Nanobody design against a bacterial HIT domain-containing protein

Target, a bacterial HIT domain-containing protein: MNNCMICERIEWIKAGKNPYFVRELNTGYVVIGDHQRIKGYTLFLCKEHATELHFLEPGFRMEFLREMSLVAEAVYNTFRPDKLNYELLGAGTGRHMHWHIFPRRTGDTPAGGPVWSLGAELFEEKYLPGKEELEDLKTQLNRELDKLLMQ

Starting nanobody, numbered sequentially rather than by an antibody scheme: EVQLVESGGGVVQPGRSLRLSCAASGFVGFIGTMHWVRQAPGKGLEWIGNIRIVGRTNYNPSLKSLVTISRDDSTNTLYLQMNSLRAEDTAIYYCAREMRHLLDESYVTISWGKGTLVTVSS

Here is the predicted structure of the unmutated complex.
């Protein structure tokens, strides 16, 4: 828990203070990514403070993967990319598992490379969504999540 | 552009209390983790403490009994209450905003105020 950025973001959700929060699922929290250089960038934050998939209890692990794929389907249906990139990355204060889901479009990076090839551009303040854009992203994604969860 | 404006500094007698303010504006999204830091004449920076977005505070153990950090969410104003002031508390007091990002946790945005001078003197 101490010095874990993901735990802190979940604490903000639980306190009602995380404006990026979309939906709580059984194994994780769906949030809109802070920067929207790749529009529709979404994360699925694991409820368990664990650094590796194989450290999760097997039943929870399978449900976590199932729910991640459901979130990815919602992202795909919402933002209609050419391809999703799924990334389970972590270092330093972000070792607690969190899936990055990037809805990619042809030409969204200079050489067609991964999102990270954009470097510092990813963090430019102009890509932080304003209040109206953020609420729109959350509403659209939550609508798709509602549909998928009713199946 | 993030702007942090400290106020409330000045000359104060030993044993008195003082409350500093830091008005934060120009940020998008979260206000972030807010810190108080001071620099006494001829010394390095000394971290006083912080307040996280959910209101949890952490303090430098050497100052814990003398200071209180609080925040008014409606005005985005950070406060530092200092009690039983001593000559060694003479310093420039800065507020700072720390924001970490889900995209890459190693990318930290830090913004600093200009500081406010507190002189504890008879």
């Amino acid at each position: 828990m101490n010095n874990c950025m993901i735990c802190e973001r979940i604490e903000w959700i639980k306190a009602g203070k995380n404006p990026y929060f979309v939906r709580e699922l059984n194994t994780g929290y769906v949030v809109i990514g802070d920067h929207q250089r790749i529009k529709g960038y979404t994360l699925f934050l694991c409820k368990e403070h664990a650094t590796e998939l194989h450290f999760l209890e097997p039943g929870f692990r399978m449900e976590f993967l199932r729910e991640m794929s459901l979130v990815a389907e919602a992202v795909y249906n919402t933002f209609r990319p050419d391809k999703l990139n799924y990334e389970l990355l972590g270092a330093g204060t972000g070792r607690h598992m969190h899936w990055h889901i990037f809805p990619r479009r042809t030409g969204d990076t200079p050489a067609g490379g991964p999102v990270w090839s954009l470097g510092a551009e990813l963090f430019e303040e102009k890509y932080l969504p304003g209040k109206e854009e953020l609420e729109d992203l959350k509403t659209q994604l939550n609508r798709e999540l509602d549909k998928l969860l009713m199946q | 552009e993030v702007q942090l404006v400290e106020s409330g500094g000045g000359v104060v007698q030993p044993g008195r209390s003082l409350r500093l303010s830091c008005a934060a504006s120009g940020f998008v999204g979260f206000i972030g983790t807010m810190h108080w830091v001071r620099q006494a004449p001829g010394k390095g920076l000394e971290w006083i403490g912080n307040i996280r977005i959910v209101g949890r505070t952490n303090y430098n153990p050497s100052l814990k009994s003398l200071v209180t950090i609080s925040r008014d969410d409606s005005t985005n104003t950070l406060y530092l209450q200092m009690n039983s002031l001593r000559a060694e508390d003479t310093a420039i007091y800065y507020c700072a905003r720390e924001m970490r990002h889900l995209l890459d946790e190693s990318y930290v945005t830090i913004s600093w105020g200009k500081g406010t001078l507190v002189t504890v003197s008879s």

Every structure here, and every gain, loss or tie, is computed rather than measured.

1. What happens if the binder's CDR1 takes glycine 26 to tyrosine and valine 28 to isoleucine? Gly26 only grazes target Glu125, and Val28 rests on target Leu128. Result: The modelled interaction gets stronger, and this design becomes the parent for further substitutions. Tyr26 hydrogen-bonds to the target's Tyr20 and Pro129 backbone and covers Leu128, while Ile28 meets target Trp12, Pro19 and Tyr20. Either substitution may help by burying nonpolar surface.

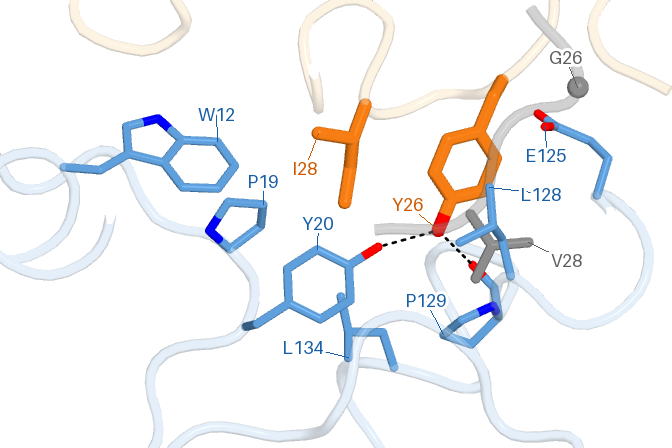
Glycine 26 to tyrosine and valine 28 to isoleucine near target Tyr20 and Leu128, with old side chains gray, new ones orange and target residues blue. Each close-up shows one of several predicted models, with close polar atoms joined by dashes; only those that persist from model to model count as bonds in the text.

2. How about isoleucine 28 to valine with phenylalanine 30 to leucine? Ile28 lies against target Trp12, Pro19 and Tyr20, while Phe30 hardly reaches Trp12. Result: The modelled interaction is about the same, so the parent stays. Val28 covers the same patch and Leu30 finds no lasting partner, suggesting that either branched residue serves at 28.

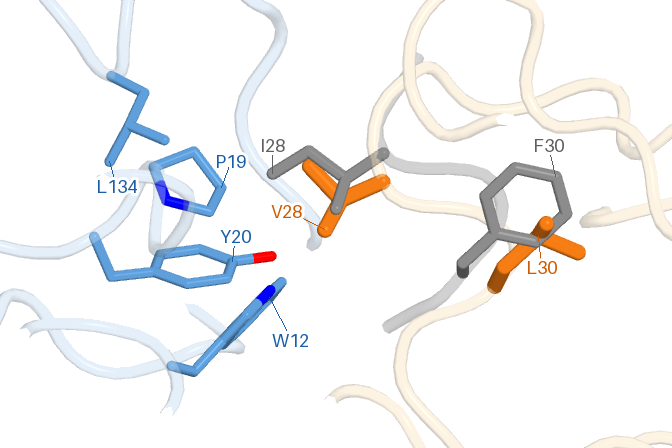
Isoleucine 28 to valine and phenylalanine 30 to leucine, with target Trp12, Pro19 and Tyr20.

3. What follows from isoleucine 53 to proline in CDR2 and glutamate 105 to proline in CDR3? Ile53 touches target Glu8 and Trp12, and Glu105 touches target Ala91 and Gly94. Result: The modelled interaction gets weaker. Pro53 retains only target Trp12, Pro105 meets target Met5 and Gly94, and binder Tyr26 loses contacts. Proline may constrain either loop unfavorably.

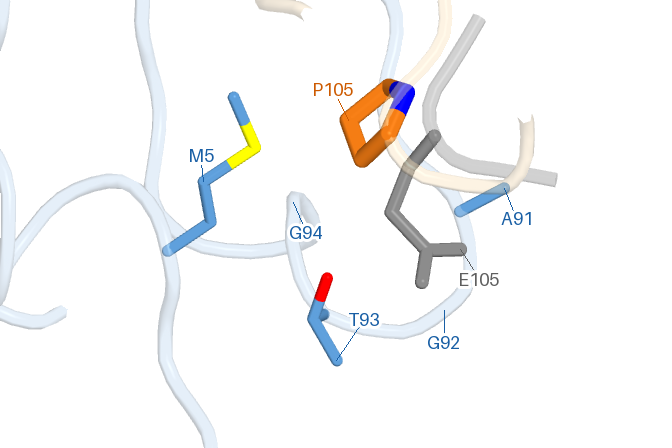
Glutamate 105 to proline beside target Met5, Ala91 and Gly94.

4. What of valine 54 to lysine with leucine 102 to histidine? Val54 sits against target Glu11 and Trp12, and Leu102 against target Met5, Arg9 and Leu43. Result: A far weaker modelled interaction. The binder cannot be placed reliably, so contacts offer no explanation, though both sites may prefer nonpolar side chains.

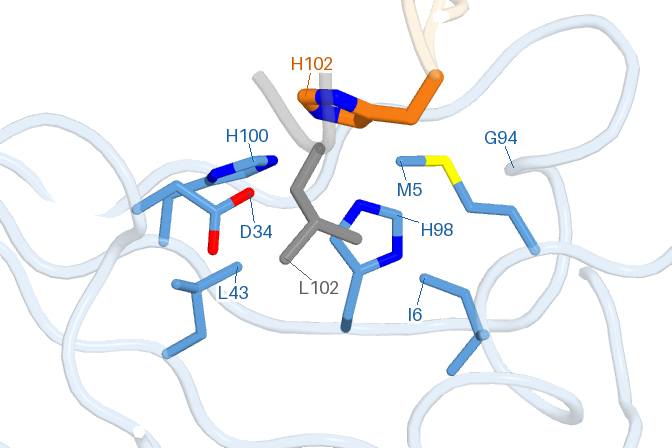
Leucine 102 to histidine, overlaid on the parent's pose near target Met5 and Leu43.

5. Where do isoleucine 31 to alanine, glutamate 105 to aspartate and tyrosine 107 to threonine lead? Ile31 contacts target Tyr20 and Asp34, Glu105 target Ala91 and Gly94, and Tyr107 target Phe123. Result: The modelled interaction weakens. Ala31 now touches target Trp12, Asp105 hydrogen-bonds to target Ala91 and Thr93, and Thr107 stays on Phe123. Smaller side chains may sacrifice more packing than the new bonds repay.

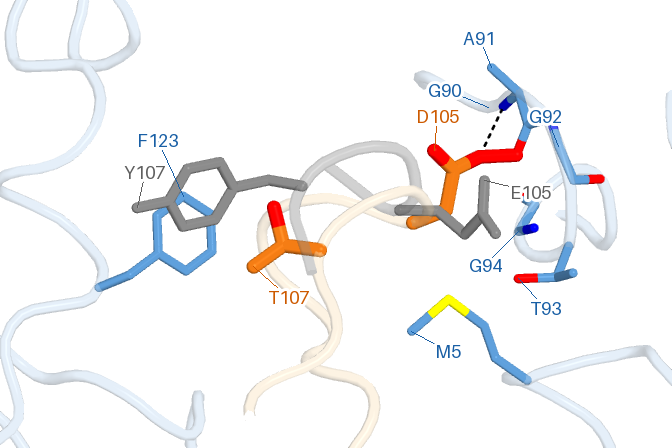
Glutamate 105 to aspartate and tyrosine 107 to threonine near target Ala91, Thr93 and Phe123.

6. How does the parent respond to valine 54 to arginine and glutamate 105 to serine? Val54 leans on target Glu11 and Trp12, Glu105 on target Ala91 and Gly94. Result: The modelled interaction gets much weaker. Ser105 hydrogen-bonds along the target's Ala91 loop, but Arg54 leaves Trp12 and only brushes Glu11. Opposite charge apparently cannot replace valine's close fit.

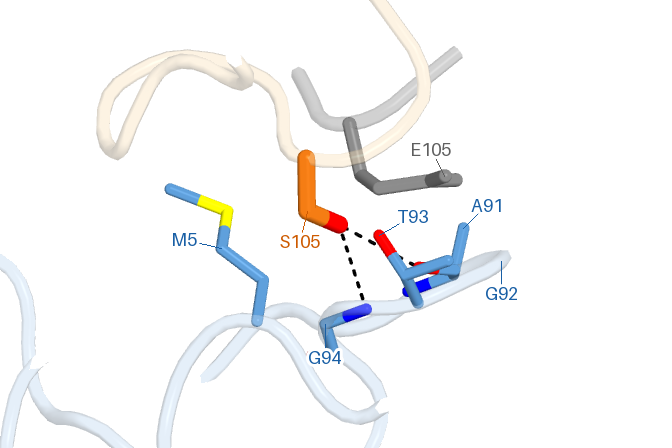
Glutamate 105 to serine alongside target Ala91, Thr93 and Gly94.

7. What comes of phenylalanine 27 to tyrosine and phenylalanine 30 to tryptophan? Phe27 lies on target Gly130 and Lys131, and Phe30 skims target Trp12. Result: This pair weakens the modelled interaction. Tyr27 keeps the same partners, Trp30 holds none, and binder Ile53 leaves target Glu8. These small differences do not clearly explain the loss.

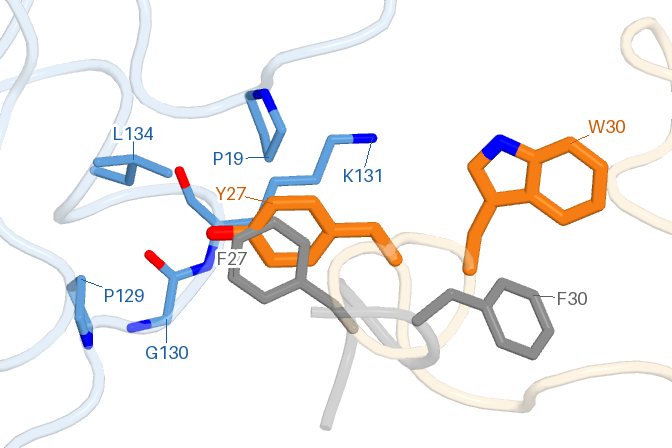
Phenylalanine 27 to tyrosine and phenylalanine 30 to tryptophan, with target Pro19, Gly130 and Lys131.

8. What if isoleucine 53 to valine, aspartate 104 to tyrosine and tyrosine 107 to valine come together? Ile53 contacts target Glu8 and Trp12, and the other two touch target Phe123. Result: The modelled interaction gets stronger, and all three pass into the new parent. The binder shifts, with Val53 against target Trp12 and Lys17, Val107 on Phe123, and Tyr26 disengaged. Tyr104 reaches target Leu89 and Trp116, and its backbone hydrogen-bonds to that of Ala91. An aromatic ring plausibly suits this hydrophobic patch, although its contribution is not isolated.

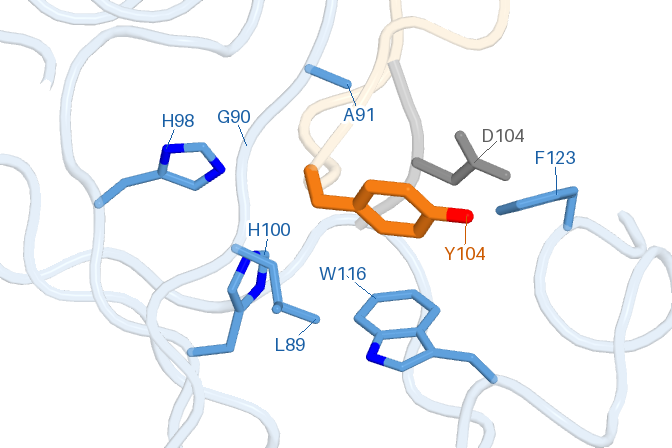
Aspartate 104 to tyrosine among target Leu89, Ala91, Trp116 and Phe123.

9. What do tyrosine 26 to glycine and arginine 52 to glycine do? Tyr26 now lacks a stable partner, while Arg52 forms a salt bridge with target Glu8. Result: A stronger modelled interaction makes this the parent. Neither glycine makes much contact, but binder Ile31 gains target Tyr20 and binder His101 gains target Leu128. Removing bulk may let the loops settle, and binder Arg100 pairs with Glu8 in this design.

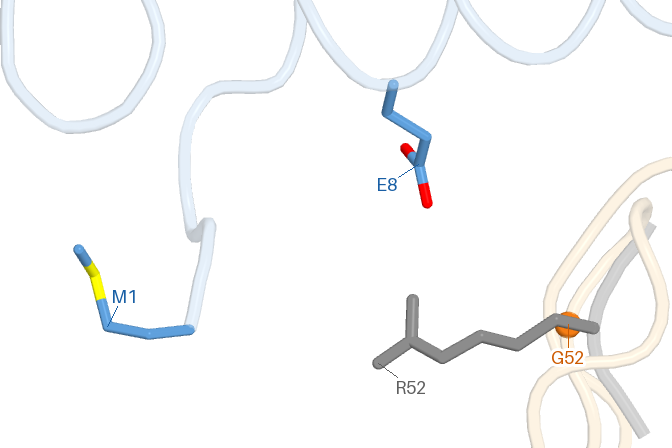
Arginine 52 to glycine near target Met1 and Glu8.

10. How do valine 53 to proline, arginine 100 to leucine and leucine 102 to glutamate fare? Val53 touches target Trp12 and Lys17. Arg100 bonds with target Asn3, Glu8 and Arg9, and Leu102 contacts target Met5, Arg9, Asp34 and Leu43. Result: The modelled interaction weakens sharply. Pro53 loses Lys17, and Leu100 loses Asn3 and Glu8. Glu102 gains a salt bridge to Arg9 but drops the backbone bond to Asp34. The lost polar links probably outweigh that gain.

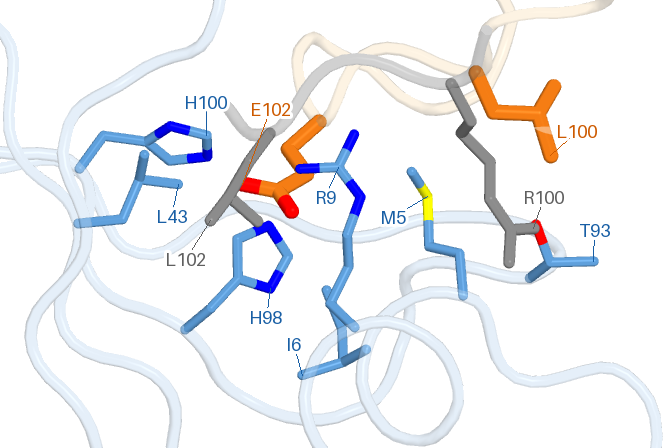
Leucine 102 to glutamate and arginine 100 to leucine near target Met5, Arg9 and Leu43.

11. What about leucine 103 to tyrosine with glutamate 105 to leucine? Leu103 nestles among target Tyr41, Leu122 and Phe123, while Glu105 now just grazes target Met5 and Phe123. Result: The modelled interaction holds level, and the parent is kept. Tyr103 adds target Phe102, Trp116 and a backbone bond to His98, and Leu105 meets target Ala91. Leucine may already fill the site at 103 adequately.

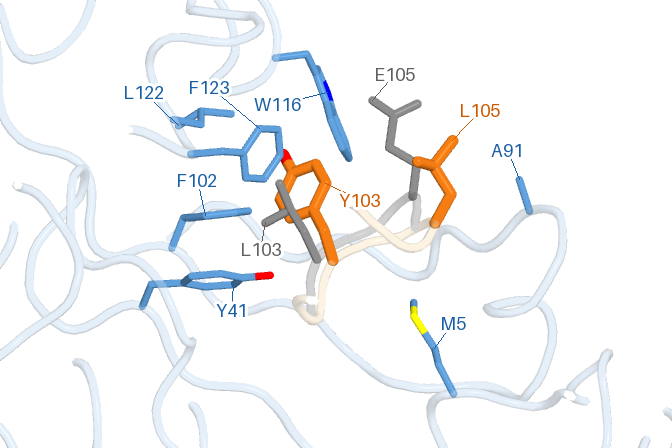
Leucine 103 to tyrosine and glutamate 105 to leucine, with target Tyr41, Ala91 and Trp116.

12. What happens with just valine 53 to proline and arginine 100 to leucine? Val53 again starts on target Trp12 and Lys17, and Arg100 on target Asn3, Met5, Glu8 and Arg9. Result: The modelled interaction is far weaker, even with binder Leu102 intact. Pro53 keeps only Trp12, and Leu100 only Met5 and Arg9. Losing arginine's salt bridge and hydrogen bonds is a likely cause, though proline may share the blame.

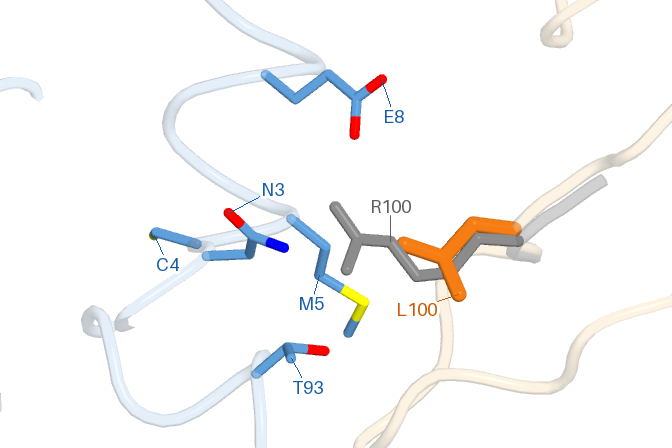
Arginine 100 to leucine beside target Asn3, Met5 and Glu8.

13. What is the effect of methionine 99 to tryptophan and leucine 103 to isoleucine? Met99 rests on target Trp12, and Leu103 on target Tyr41, Leu122 and Phe123. Result: The modelled interaction gets weaker. Trp99 adds target Arg9, Tyr20 and Asp34, and Ile103 adds target Phe102, but binder Arg100 loses its links to target Met5, Glu8 and the Asn3 backbone. The bulky indole may displace its neighbor.

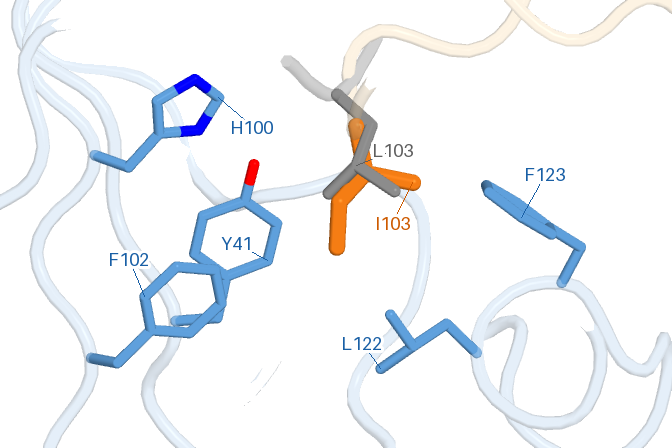
Leucine 103 to isoleucine among target Tyr41, Phe102, Leu122 and Phe123.

14. And arginine 56 to tyrosine with tyrosine 104 to tryptophan? Arg56 makes a salt bridge to target Glu11, and Tyr104 lies against target Leu89 and Trp116. Result: With little change in the modelled interaction, the parent stands. Tyr56 scarcely reaches Glu11, while Trp104 keeps both partners and makes a backbone bond to target Ala91. Either the bridge is dispensable or tryptophan offsets its loss.

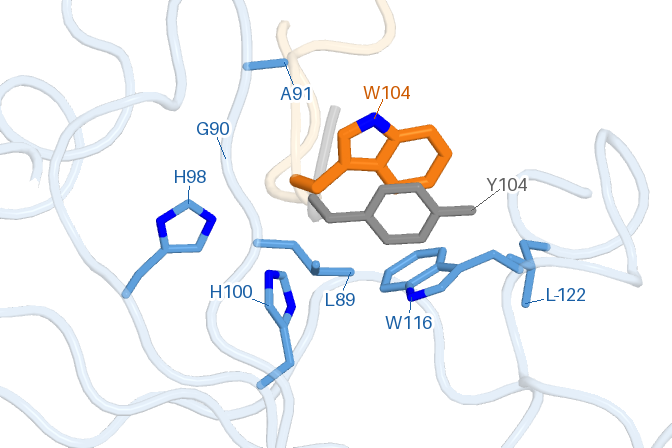
Tyrosine 104 to tryptophan near target Leu89, Ala91 and Trp116.

15. Where do valine 53 to aspartate and arginine 56 to histidine take the design? Val53 contacts target Trp12 and Lys17, and Arg56 pairs with target Glu11. Result: The modelled interaction becomes much weaker. Asp53 hydrogen-bonds to Trp12 and Lys17 but sits near target Glu8, His56 disengages, and binder Val54 leaves Trp12. Charge repulsion and lost packing probably both contribute.

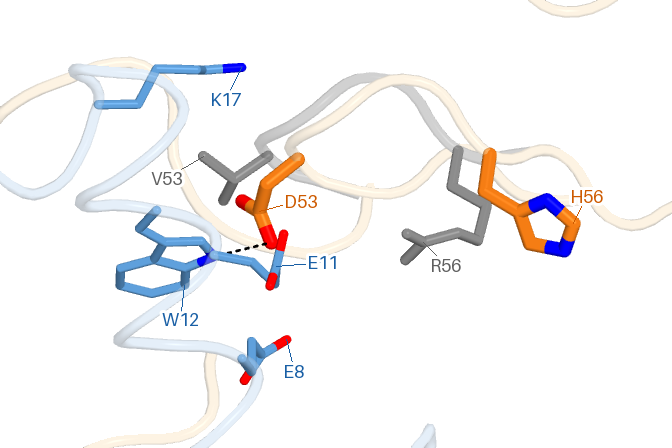
Valine 53 to aspartate and arginine 56 to histidine, with target Glu8, Glu11, Trp12 and Lys17.

16. What follows isoleucine 28 to valine, valine 54 to aspartate and methionine 99 to leucine? Ile28 touches target Pro19, Tyr20, Lys131 and Leu134. Val54 touches target Glu11, Trp12 and Ala15, and Met99 shares Trp12. Result: The modelled interaction weakens greatly. Val28 and Leu99 keep similar contacts, but Asp54 detaches and binder Arg56 loses its bridge to Glu11. An acid facing this acidic helix is the likeliest cause.

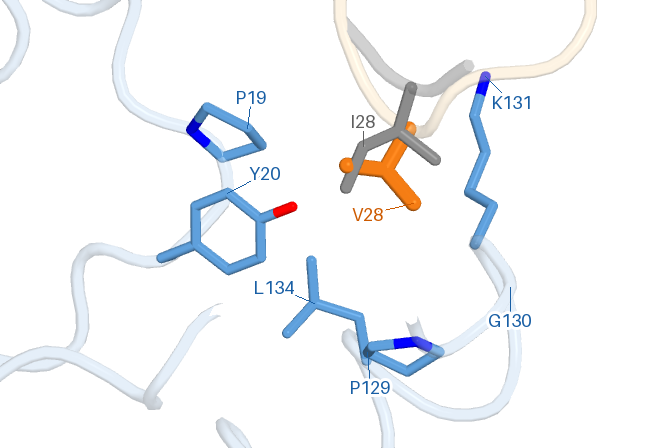
Isoleucine 28 to valine beside target Pro19, Tyr20, Lys131 and Leu134.

17. How about glycine 32 to leucine, arginine 100 to alanine and serine 106 to leucine? Gly32 brushes target Trp12, Arg100 engages target Asn3, Met5, Glu8 and Arg9, and Ser106 hydrogen-bonds to target Thr93. Result: A much weaker modelled interaction, with no trustworthy arrangement of the complex. Lost polar bonds or crowding at 32 are possible reasons, but remain guesses.

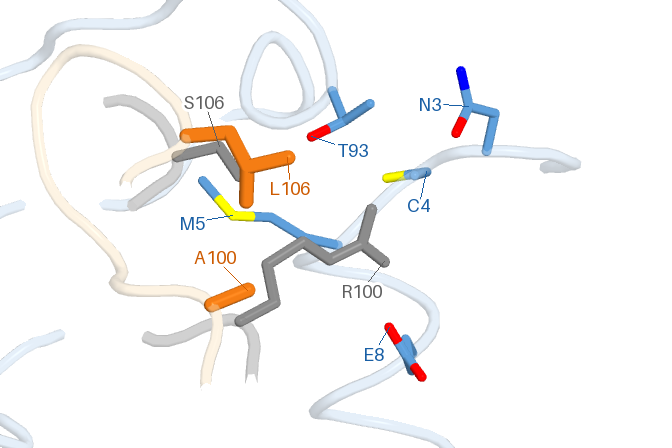
Arginine 100 to alanine and serine 106 to leucine, with target Asn3, Glu8 and Thr93.

18. What do valine 54 to tyrosine and arginine 56 to lysine bring? Val54 sits against target Glu11, Trp12 and Ala15, and Arg56 bridges to Glu11. Result: The modelled interaction gets far weaker. The binder's placement is too uncertain to read contacts from. Since step 14 tolerates a substitution at 56, excess bulk at 54 seems more likely responsible.

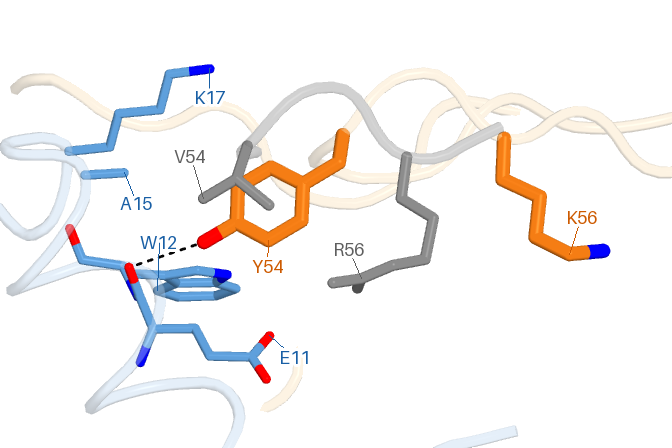
Valine 54 to tyrosine and arginine 56 to lysine near target Glu11, Trp12 and Ala15.

The best design overall is the parent from step 9: EVQLVESGGGVVQPGRSLRLSCAASGFIGFIGTMHWVRQAPGKGLEWIGNIGVVGRTNYNPSLKSLVTISRDDSTNTLYLQMNSLRAEDTAIYYCAREMRHLLYESVVTISWGKGTLVTVSS

Its modelled interaction is far stronger than the starting design's, and its interface is predicted with confidence. It carries valine 28 to isoleucine, arginine 52 to glycine, isoleucine 53 to valine, aspartate 104 to tyrosine and tyrosine 107 to valine.

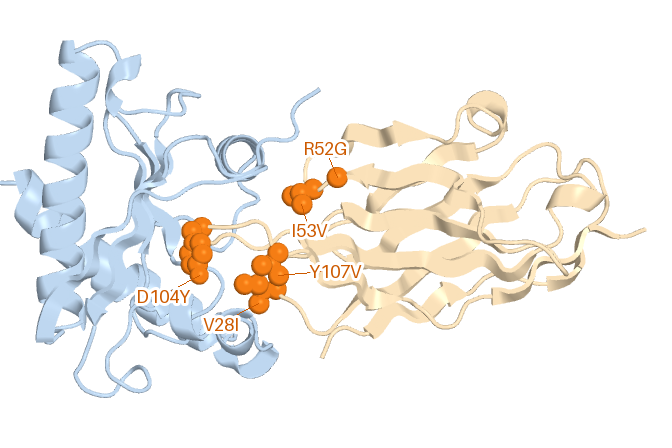
The final complex, with the target pale blue, the binder pale orange and side chains that differ from the start as orange spheres.

What, then, does this target want? Because substitutions come in groups, each preference is an inference. In CDR3, the predictions favor Arg100 facing target Asn3 and Glu8, leucine at 102 against target Met5 and Leu43, hydrophobic residues at 103 and 107 around target Phe123, and an aromatic at 104 against target Leu89 and Trp116. Elsewhere they favor a branched nonpolar residue at 28 on target Pro19 and Tyr20, with binder Ile31, Val53, Val54 and Met99 surrounding target Trp12. Glycine suffices at binder positions 26 and 52.

The predictions disfavor charge or bulk at binder position 54, proline or aspartate at 53, polar residues at 102, and anything that removes or displaces Arg100. Extra contacts alone do not guarantee a stronger modelled interaction.